# Design review: a minibinder against 4-hydroxybenzoyl-CoA thioesterase

The binder covered a surface of 4-hydroxybenzoyl-CoA thioesterase from Pseudomonadota where an exposed strand edge runs beside an aromatic patch. In the 79-residue starting design, the second strand paired with that edge and the first helix rested on the patch. All structures and binding effects here were computed and would need confirming by experiment.

Target sequence: MSFVSRQIVRFAHVDAAGIVFYPRYFEMLNAAVEDYFAALGASFAQMHATRRLGVPTVSLSAEFVAVSRLGDELDLALSVRRVGSSSATIGVEVSCGGEQRFRGEVVLVCMDLDRARAVPWPEDMRPR

Starting design: GEPESTVSLEVTAADALEVLEILHLLFPLGRLSIRRLPGSKGPPFGAVIRRDAKDGRLAVEITRAQYRELAAEWRRRRQ

Modelled complex:
């Protein structure tokens, strides 16, 4: 099962030629991850305020298959590939109108914000 | 051709943003990976790199071809 976050490419995302920069893709991916956790009922704001937990991205692999341009409506499809006790590996496929633009993978860690170290996922916040 | 070997660059989060911008301009269609190095700190929620991140150490893994072009451009910008 995959979760889809739809985002529009804006001026803040692009270079002078109107093509999305690498770091802007990564910010869009992070927003999609945030949307995914919110859909589980585990918004980043709740995790921070209520549980003192964070979900940092500790690694990212990226393949840029085709450029994305100002005004494109991107579908960022996330799929859970693996879930460890305190980590999760999420596949990312980005398309526009069915054309593949980006393929990647992120590794997330459930982190105790007060101790700055990995902790097991609470069951109600565990990716699936 | 043979798969090209990779190089791992250790950078601050701030330098990583510039590295990624240069790589985008030189190699708009390519591959790379990024990971946080042990002991590094970053925002508690977010991608490996954020626009506002100031501290934290990252490893950026790229091909030797990407590295050669990146190193040349990096030197140009520092002169």
């Amino acid at each position: 099962m995959s979760f889809v976050s739809r985002q529009i490419v804006r001026f803040a995302h692009v270079d002078a030629a109107g093509i999305v920069f690498y770091p802007r893709y990564f910010e869009m991916l992070n927003a999609a991850v945030e949307d995914y956790f919110a859909a589980l009922g585990a918004s980043f704001a709740q995790m921070h305020a209520t549980r003192r937990l964070g979900v940092p991205t500790v690694s990212l692999s990226a393949e840029f298959v085709a450029v994305s341009r100002l005004g494109d409506e991107l579908d960022l499809a996330l799929s859970v590939r693996r879930v460890g006790s305190s980590s999760a590996t999420i596949g990312v496929e980005v398309s526009c109108g069915g054309e593949q633009r980006f393929r990647g993978e992120v590794v997330l860690v459930c982190m105790d914000l007060d101790r700055a170290r990995a902790v097991p996922w609470p069951e109600d916040m565990r990716p699936r | 051709g043979e798969p090209e070997s990779t190089v791992s660059l250790e950078v601050t989060a701030a330098d990583a943003l510039e590295v990624l911008e240069i790589l985008h301009l030189l190699f708009p269609l390519g591959r790379l990976s990024i990971r946080r190095l042990p002991g590094s700190k970053g925002p508690p929620f977010g991608a490996v790199i954020r626009r506002d991140a100031k501290d934290g150490r990252l490893a950026v893994e790229i091909t030797r071809a990407q590295y050669r072009e990146l190193a040349a451009e990096w030197r140009r910008r520092r002169q």

## 1. L20I/L29M/P44H

Binder L20 lay against target P23 and F26, while in the loops L29 touched target A66 and P44 grazed target P56. With these edits present, the binder's hold was predicted to loosen greatly, and the starting design stayed.

The new side chains also reached target Y22, V65 and, faintly, T57, respectively. However, the binder shifted and its I34 left target F26, so the added contacts may have come at the cost of the overall fit.

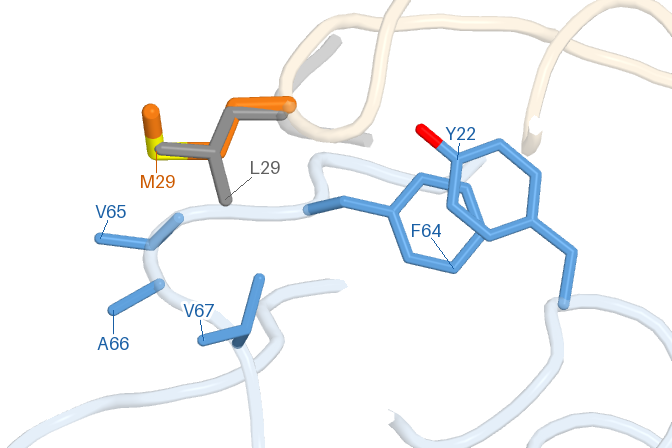
L29M near target F64, V65 and A66, with the old side chain gray, the new one orange and target residues blue. Each close-up shows one of several predicted models, with close polar atoms joined by dashes; the text goes by what most predictions agree on, which may be fewer bonds.

## 2. E21D/F45Y

Binder E21 rested on target F21 from the helix, and loop residue F45 had no steady partner. Swapped into the starting design, the pair severely impaired predicted binding and was dropped.

The mutant could not be placed reliably on the target. Aspartate is shorter than glutamate and less suited to a helix, but the tyrosine's added hydroxyl could also have been responsible.

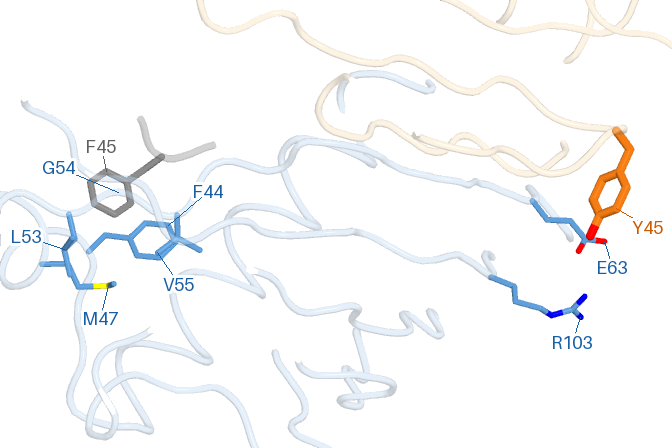
F45Y laid onto the earlier design's pose, near target F44, M47 and V55.

## 3. L23G/G46L/R51L

Binder L23 touched target Y22, G46 brushed target N30 and T57, and R51 made no lasting contact. Predicted affinity was badly compromised, and none of the edits was kept.

No dependable binding arrangement emerged. Glycine probably cost both helix stability and packing against the tyrosine, while leucine at 46 may have crowded a loop running close to the target.

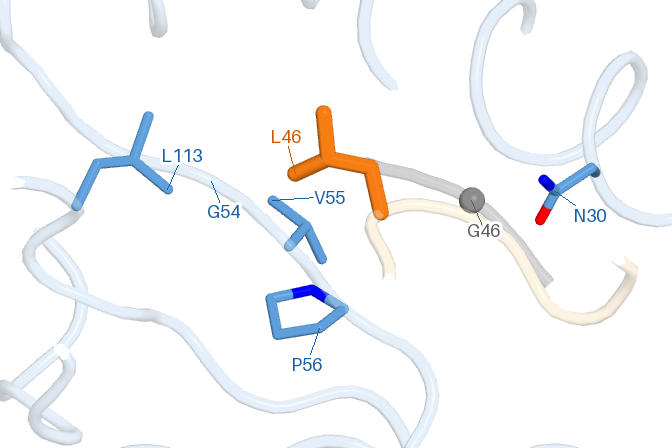
G46L beside target N30, V55 and P56.

## 4. R31I/I34L/F45Q

On the binder's strand, R31 formed a salt bridge with target E63, and I34 touched target F26 while its backbone bonded to L60. Binder F45 had no regular contact. The computed verdict was strongly unfavorable, leaving the starting design in place.

The complex was too uncertain to read. Isoleucine at 31 cannot form a salt bridge, and leucine at 34 lacks the beta branching that favors strands, so either could have weakened the pairing.

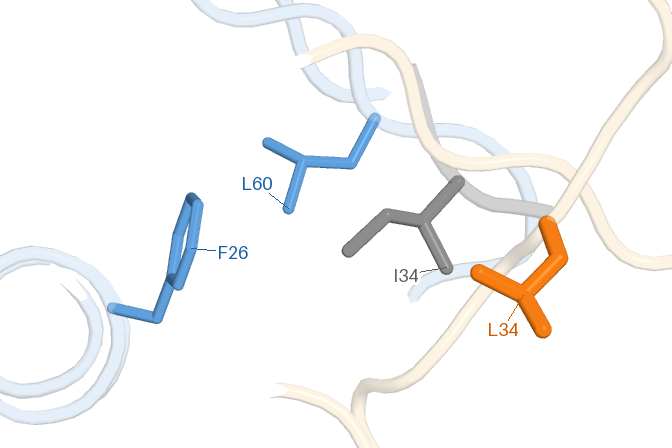
I34L with target F26 and L60.

## 5. H24I/P44Y/G46W

Binder H24 hydrogen-bonded to target D15 and nestled against I19, F21 and Y22. In the binder's loop, P44 skimmed target P56, and G46 skimmed target N30 and T57. I read the prediction as a large loss for binding, and the mutant was set aside.

Its position on the target was unresolved. Isoleucine cannot supply histidine's hydrogen bond, and two large aromatics may have overfilled the space around the loop.

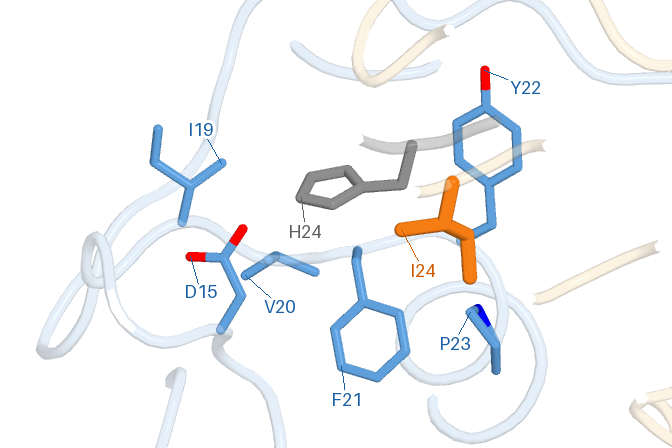
H24I among target D15, I19, F21 and Y22.

## 6. L29P/L32Y/P44V

These edits changed binder L29, next to target A66; L32, which touched target Y22 and paired with the A62 backbone; and P44, at the fringe of target P56. What followed was a severe predicted impairment, so nothing was carried forward.

No convincing complex was found. Proline may have distorted the approach to the strand, or tyrosine may have been too bulky beside target Y22.

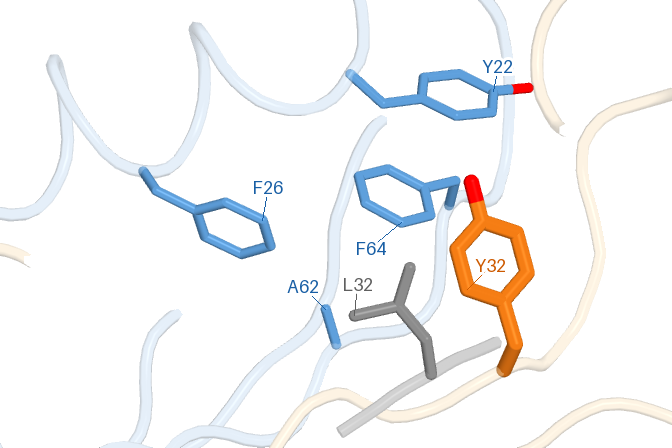
L32Y with target Y22, F26, A62 and F64.

## 7. P3R/A47P

Binder P3 had no steady target contact, and loop residue A47 touched target F26. With both edits present, the hold was predicted to tighten, and this became the best design so far.

Binder P47 now lay against target L29, N30 and T57. Beside it, G46 gained a backbone hydrogen bond with target V55, and V48 reached target E27 and N30. Proline plausibly set the loop in a shape that suited this surface. Binder R3 found no partner, though neither edit was tested alone.

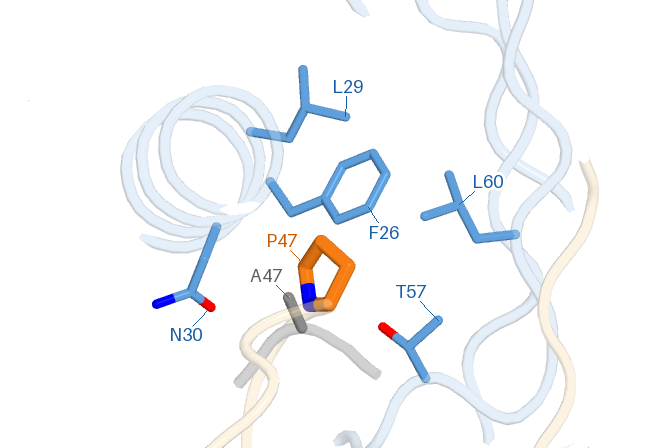
A47P near target F26, L29, N30 and T57.

## 8. H24I/L29F/R31H

Binder H24 bonded to target D15, L29 touched target A66, and R31 paired its charge with target E63. Introduced into the best design so far, the edits sharply reduced predicted binding and were discarded.

No contacts could be assigned with confidence. Removing a hydrogen bond and a salt bridge together was a plausible cause, since histidine is shorter than arginine and usually uncharged.

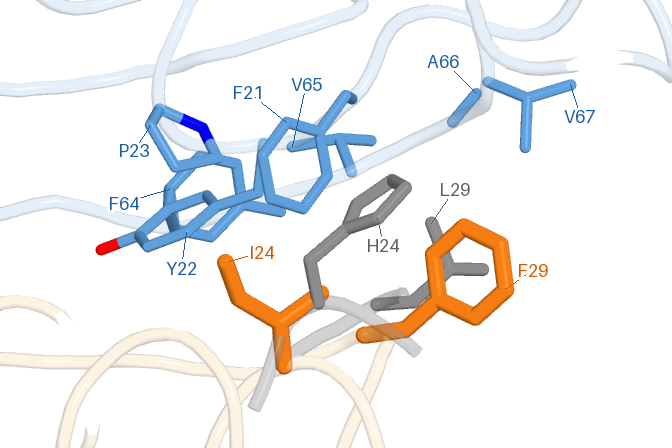
H24I and L29F near target F21, Y22, F64 and A66.

## 9. L25Y/L32W/P44W

Binder L25 just reached target D15, and L32 sat on target Y22. Binder P44 by now touched target L113 and shared a backbone bond with V55. Modelled affinity was heavily compromised, and the edits were not adopted.

Binder W32 kept its backbone bond and spread over target Y22, F26, L60, A62 and F64, while binder L29 also reached F64. W44 traded its contacts for target V58, and Y25 had no steady partner. Binder H24, I34 and F45 lost target I19, F26 and H48, respectively, suggesting that the added bulk displaced existing packing.

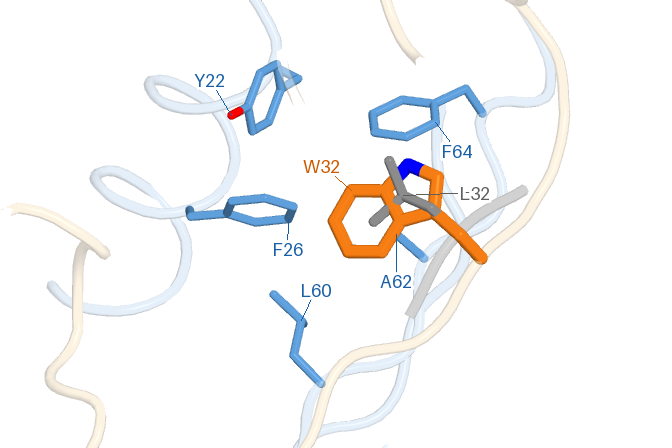
L32W among target Y22, F26, L60, A62 and F64.

## 10. E21N/L29T/V48A

Binder E21 touched target F21, L29 touched target A66, and V48 touched target E27 and N30. The predicted verdict was favorable, and all three edits entered the best design so far.

Binder N21 kept target F21, T29 moved onto target F64 and V65, and A48 kept only target N30. Elsewhere, binder L32 gained target F64, I49 gained target F26, and R36 bonded to the target's T57 backbone. Smaller side chains may have let the binder settle closer, but no single edit could be credited.

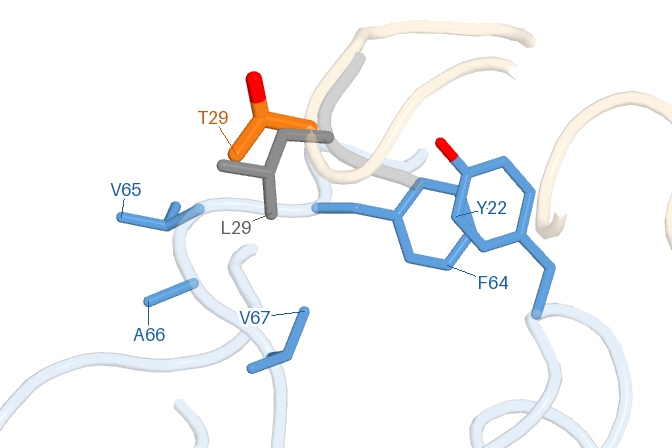
L29T beside target F64, V65 and A66.

## 11. L17M/L23R/P44A

On the binder's helix, L17 covered target P23 and L23 covered target Y22, while loop residue P44 bonded to the target's V55 backbone. As I saw it, the prediction was a major loss for binding, and the edits went no further.

The mutant had no reliable placement. Arginine brought charge to a hydrophobic contact, and alanine may have loosened a loop that proline had restrained.

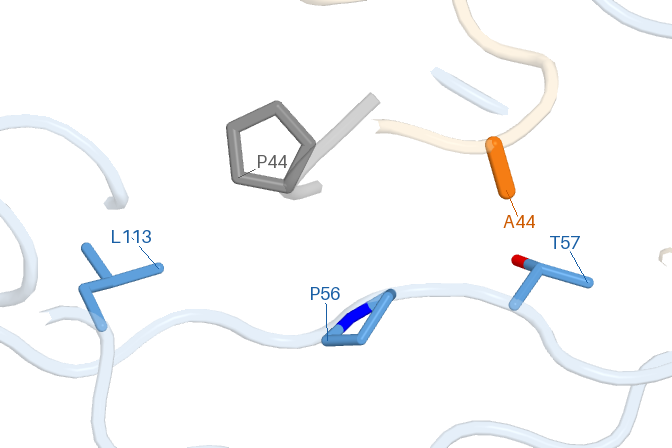
P44A laid onto the earlier design's pose, near target P56, T57 and L113.

## 12. H24M/P28I/P47M

The binder was changed at H24, now bonded to both target D15 and the V20 backbone; at P28, lightly touching target Y22, F64 and V67; and at P47, seated on target L29, N30 and T57. A large impairment followed in the prediction, and the best design so far stood.

The bound geometry was uncertain. Methionine cannot reproduce histidine's two hydrogen bonds, and removing both prolines probably made the loops more mobile.

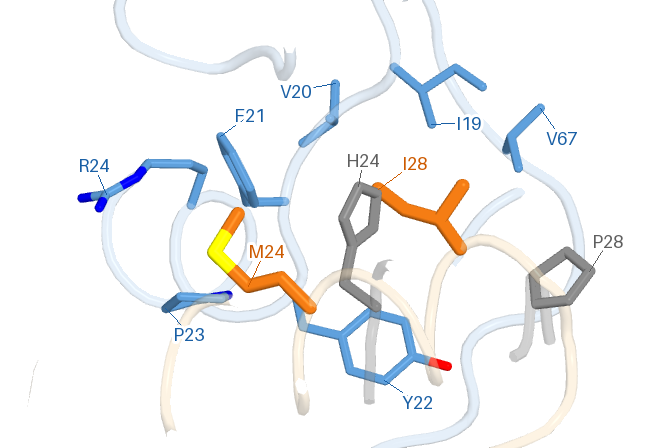
H24M and P28I laid onto the earlier design's pose, near target V20, F21, Y22 and V67.

## 13. S5E/T29L

Binder S5 had no consistent contact, and T29 touched target F64 and V65. With this pair present, the hold was expected to loosen, so the mutant was passed over.

The restored leucine kept both contacts and added target A66, while binder I49 lost target F26. That loss may have mattered, but the contacts at the edited positions did not explain the decline.

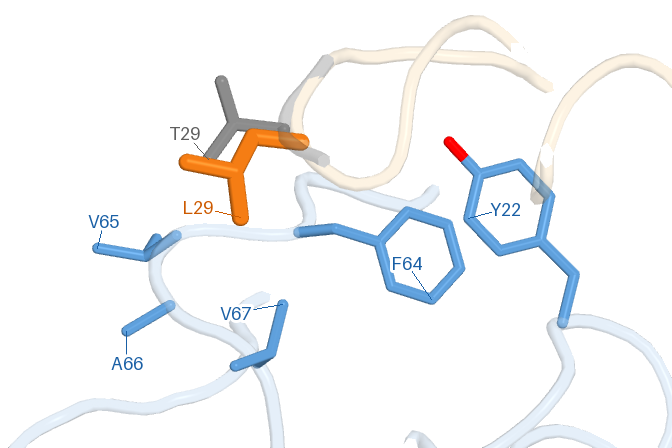
T29L with target F64, V65 and A66.

## 14. H24D/L32Y/P47Y

Binder H24 bonded to target D15 and V20, L32 lay against target Y22 and F64, and P47 met target L29, N30 and T57. Placed in the best design so far, the edits greatly weakened computed binding and were dropped.

No trustworthy complex resulted. Aspartate would be expected to repel target D15, and either tyrosine may have been too large for its site.

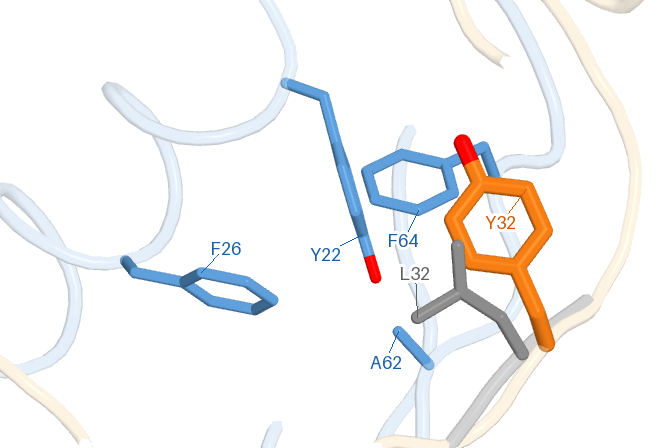
L32Y near target Y22, F26 and F64.

## 15. G30S/I34L/P44A

Binder G30, I34 and P44 made backbone bonds with target F64, L60 and V55, respectively, and I34 also touched target F26. Predicted affinity was seriously compromised, and the edits were not retained.

The strand stayed paired, with S30 adding a hydrogen bond to target Y22 and L34 adding packing against target L60. However, binder A44 lost its bond, and neighboring F45 came away from target F44, M47 and H48. This pointed to the loop as the likelier problem, without isolating P44A.

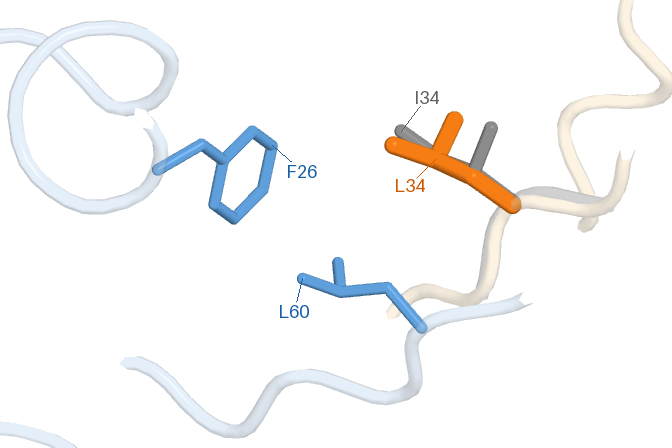
I34L beside target F26 and L60.

## 16. S5E/T29L/G56Q

Binder loop residues S5 and G56 had no steady partners, while T29 touched target F64 and V65. The computed verdict was favorable, and all three edits were kept.

Binder L29 again added target A66. Binder P47 gained target V106, and A48 gained target E27 and a backbone hydrogen bond to N30, although R36 lost its bond to target T57. Only G56Q separated this mutant from mutant 13, so it made the difference in this background. Q56 had no steady contact itself, suggesting an indirect effect on the binder's shape.

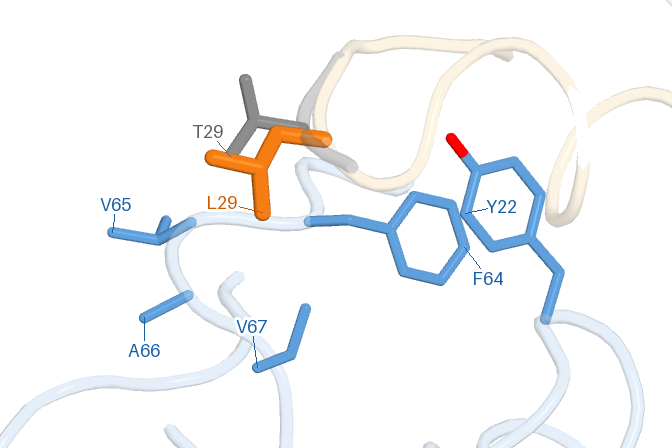
T29L near target Y22, F64, V65 and A66.

## What the predictions favored

Mutant 16 was the best overall, with a confidently modelled interface and far better predicted binding than the start. It carried P3R/S5E/E21N/A47P/V48A/G56Q, with position 29 back at leucine.

Final design: GEREETVSLEVTAADALEVLNILHLLFPLGRLSIRRLPGSKGPPFGPAIRRDAKDQRLAVEITRAQYRELAAEWRRRRQ

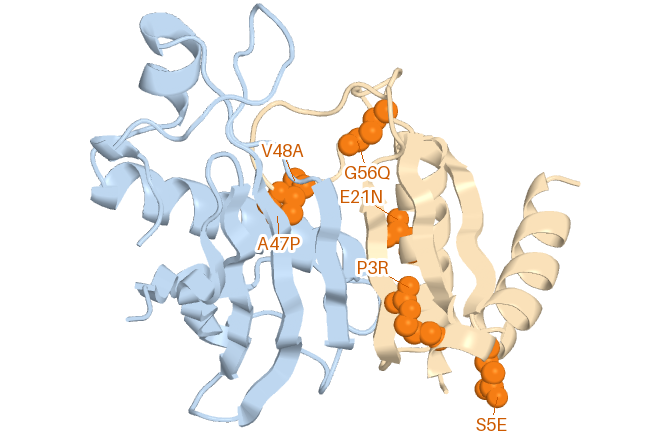
The final complex, with the target pale blue, the binder pale orange and side chains that differ from the start as orange spheres.

The predictions favored a binder strand whose positions 30, 32, 34 and 36 paired with target F64, A62, L60 and V58. It carried arginine at 31 for target E63 and medium-sized hydrophobics, L32 and I34, for the aromatic patch. On the helix, they favored leucines at 17, 20 and 23 over target Y22, P23 and F26, and histidine at 24 to bond with target D15 and V20.

In the binder's loop, the preferred arrangement was proline at 44 and 47, glycine at 46 and a small residue at 48, with F45 against target F44, M47 and H48. Glutamine at binder position 56 helped from outside the interface.

The predictions argued against aromatics at binder position 32, bulk at 46, and replacing H24, R31 or either loop proline, although each of these was tried only alongside other edits. Extra contacts at one site were no assurance of better predicted binding when packing was lost elsewhere.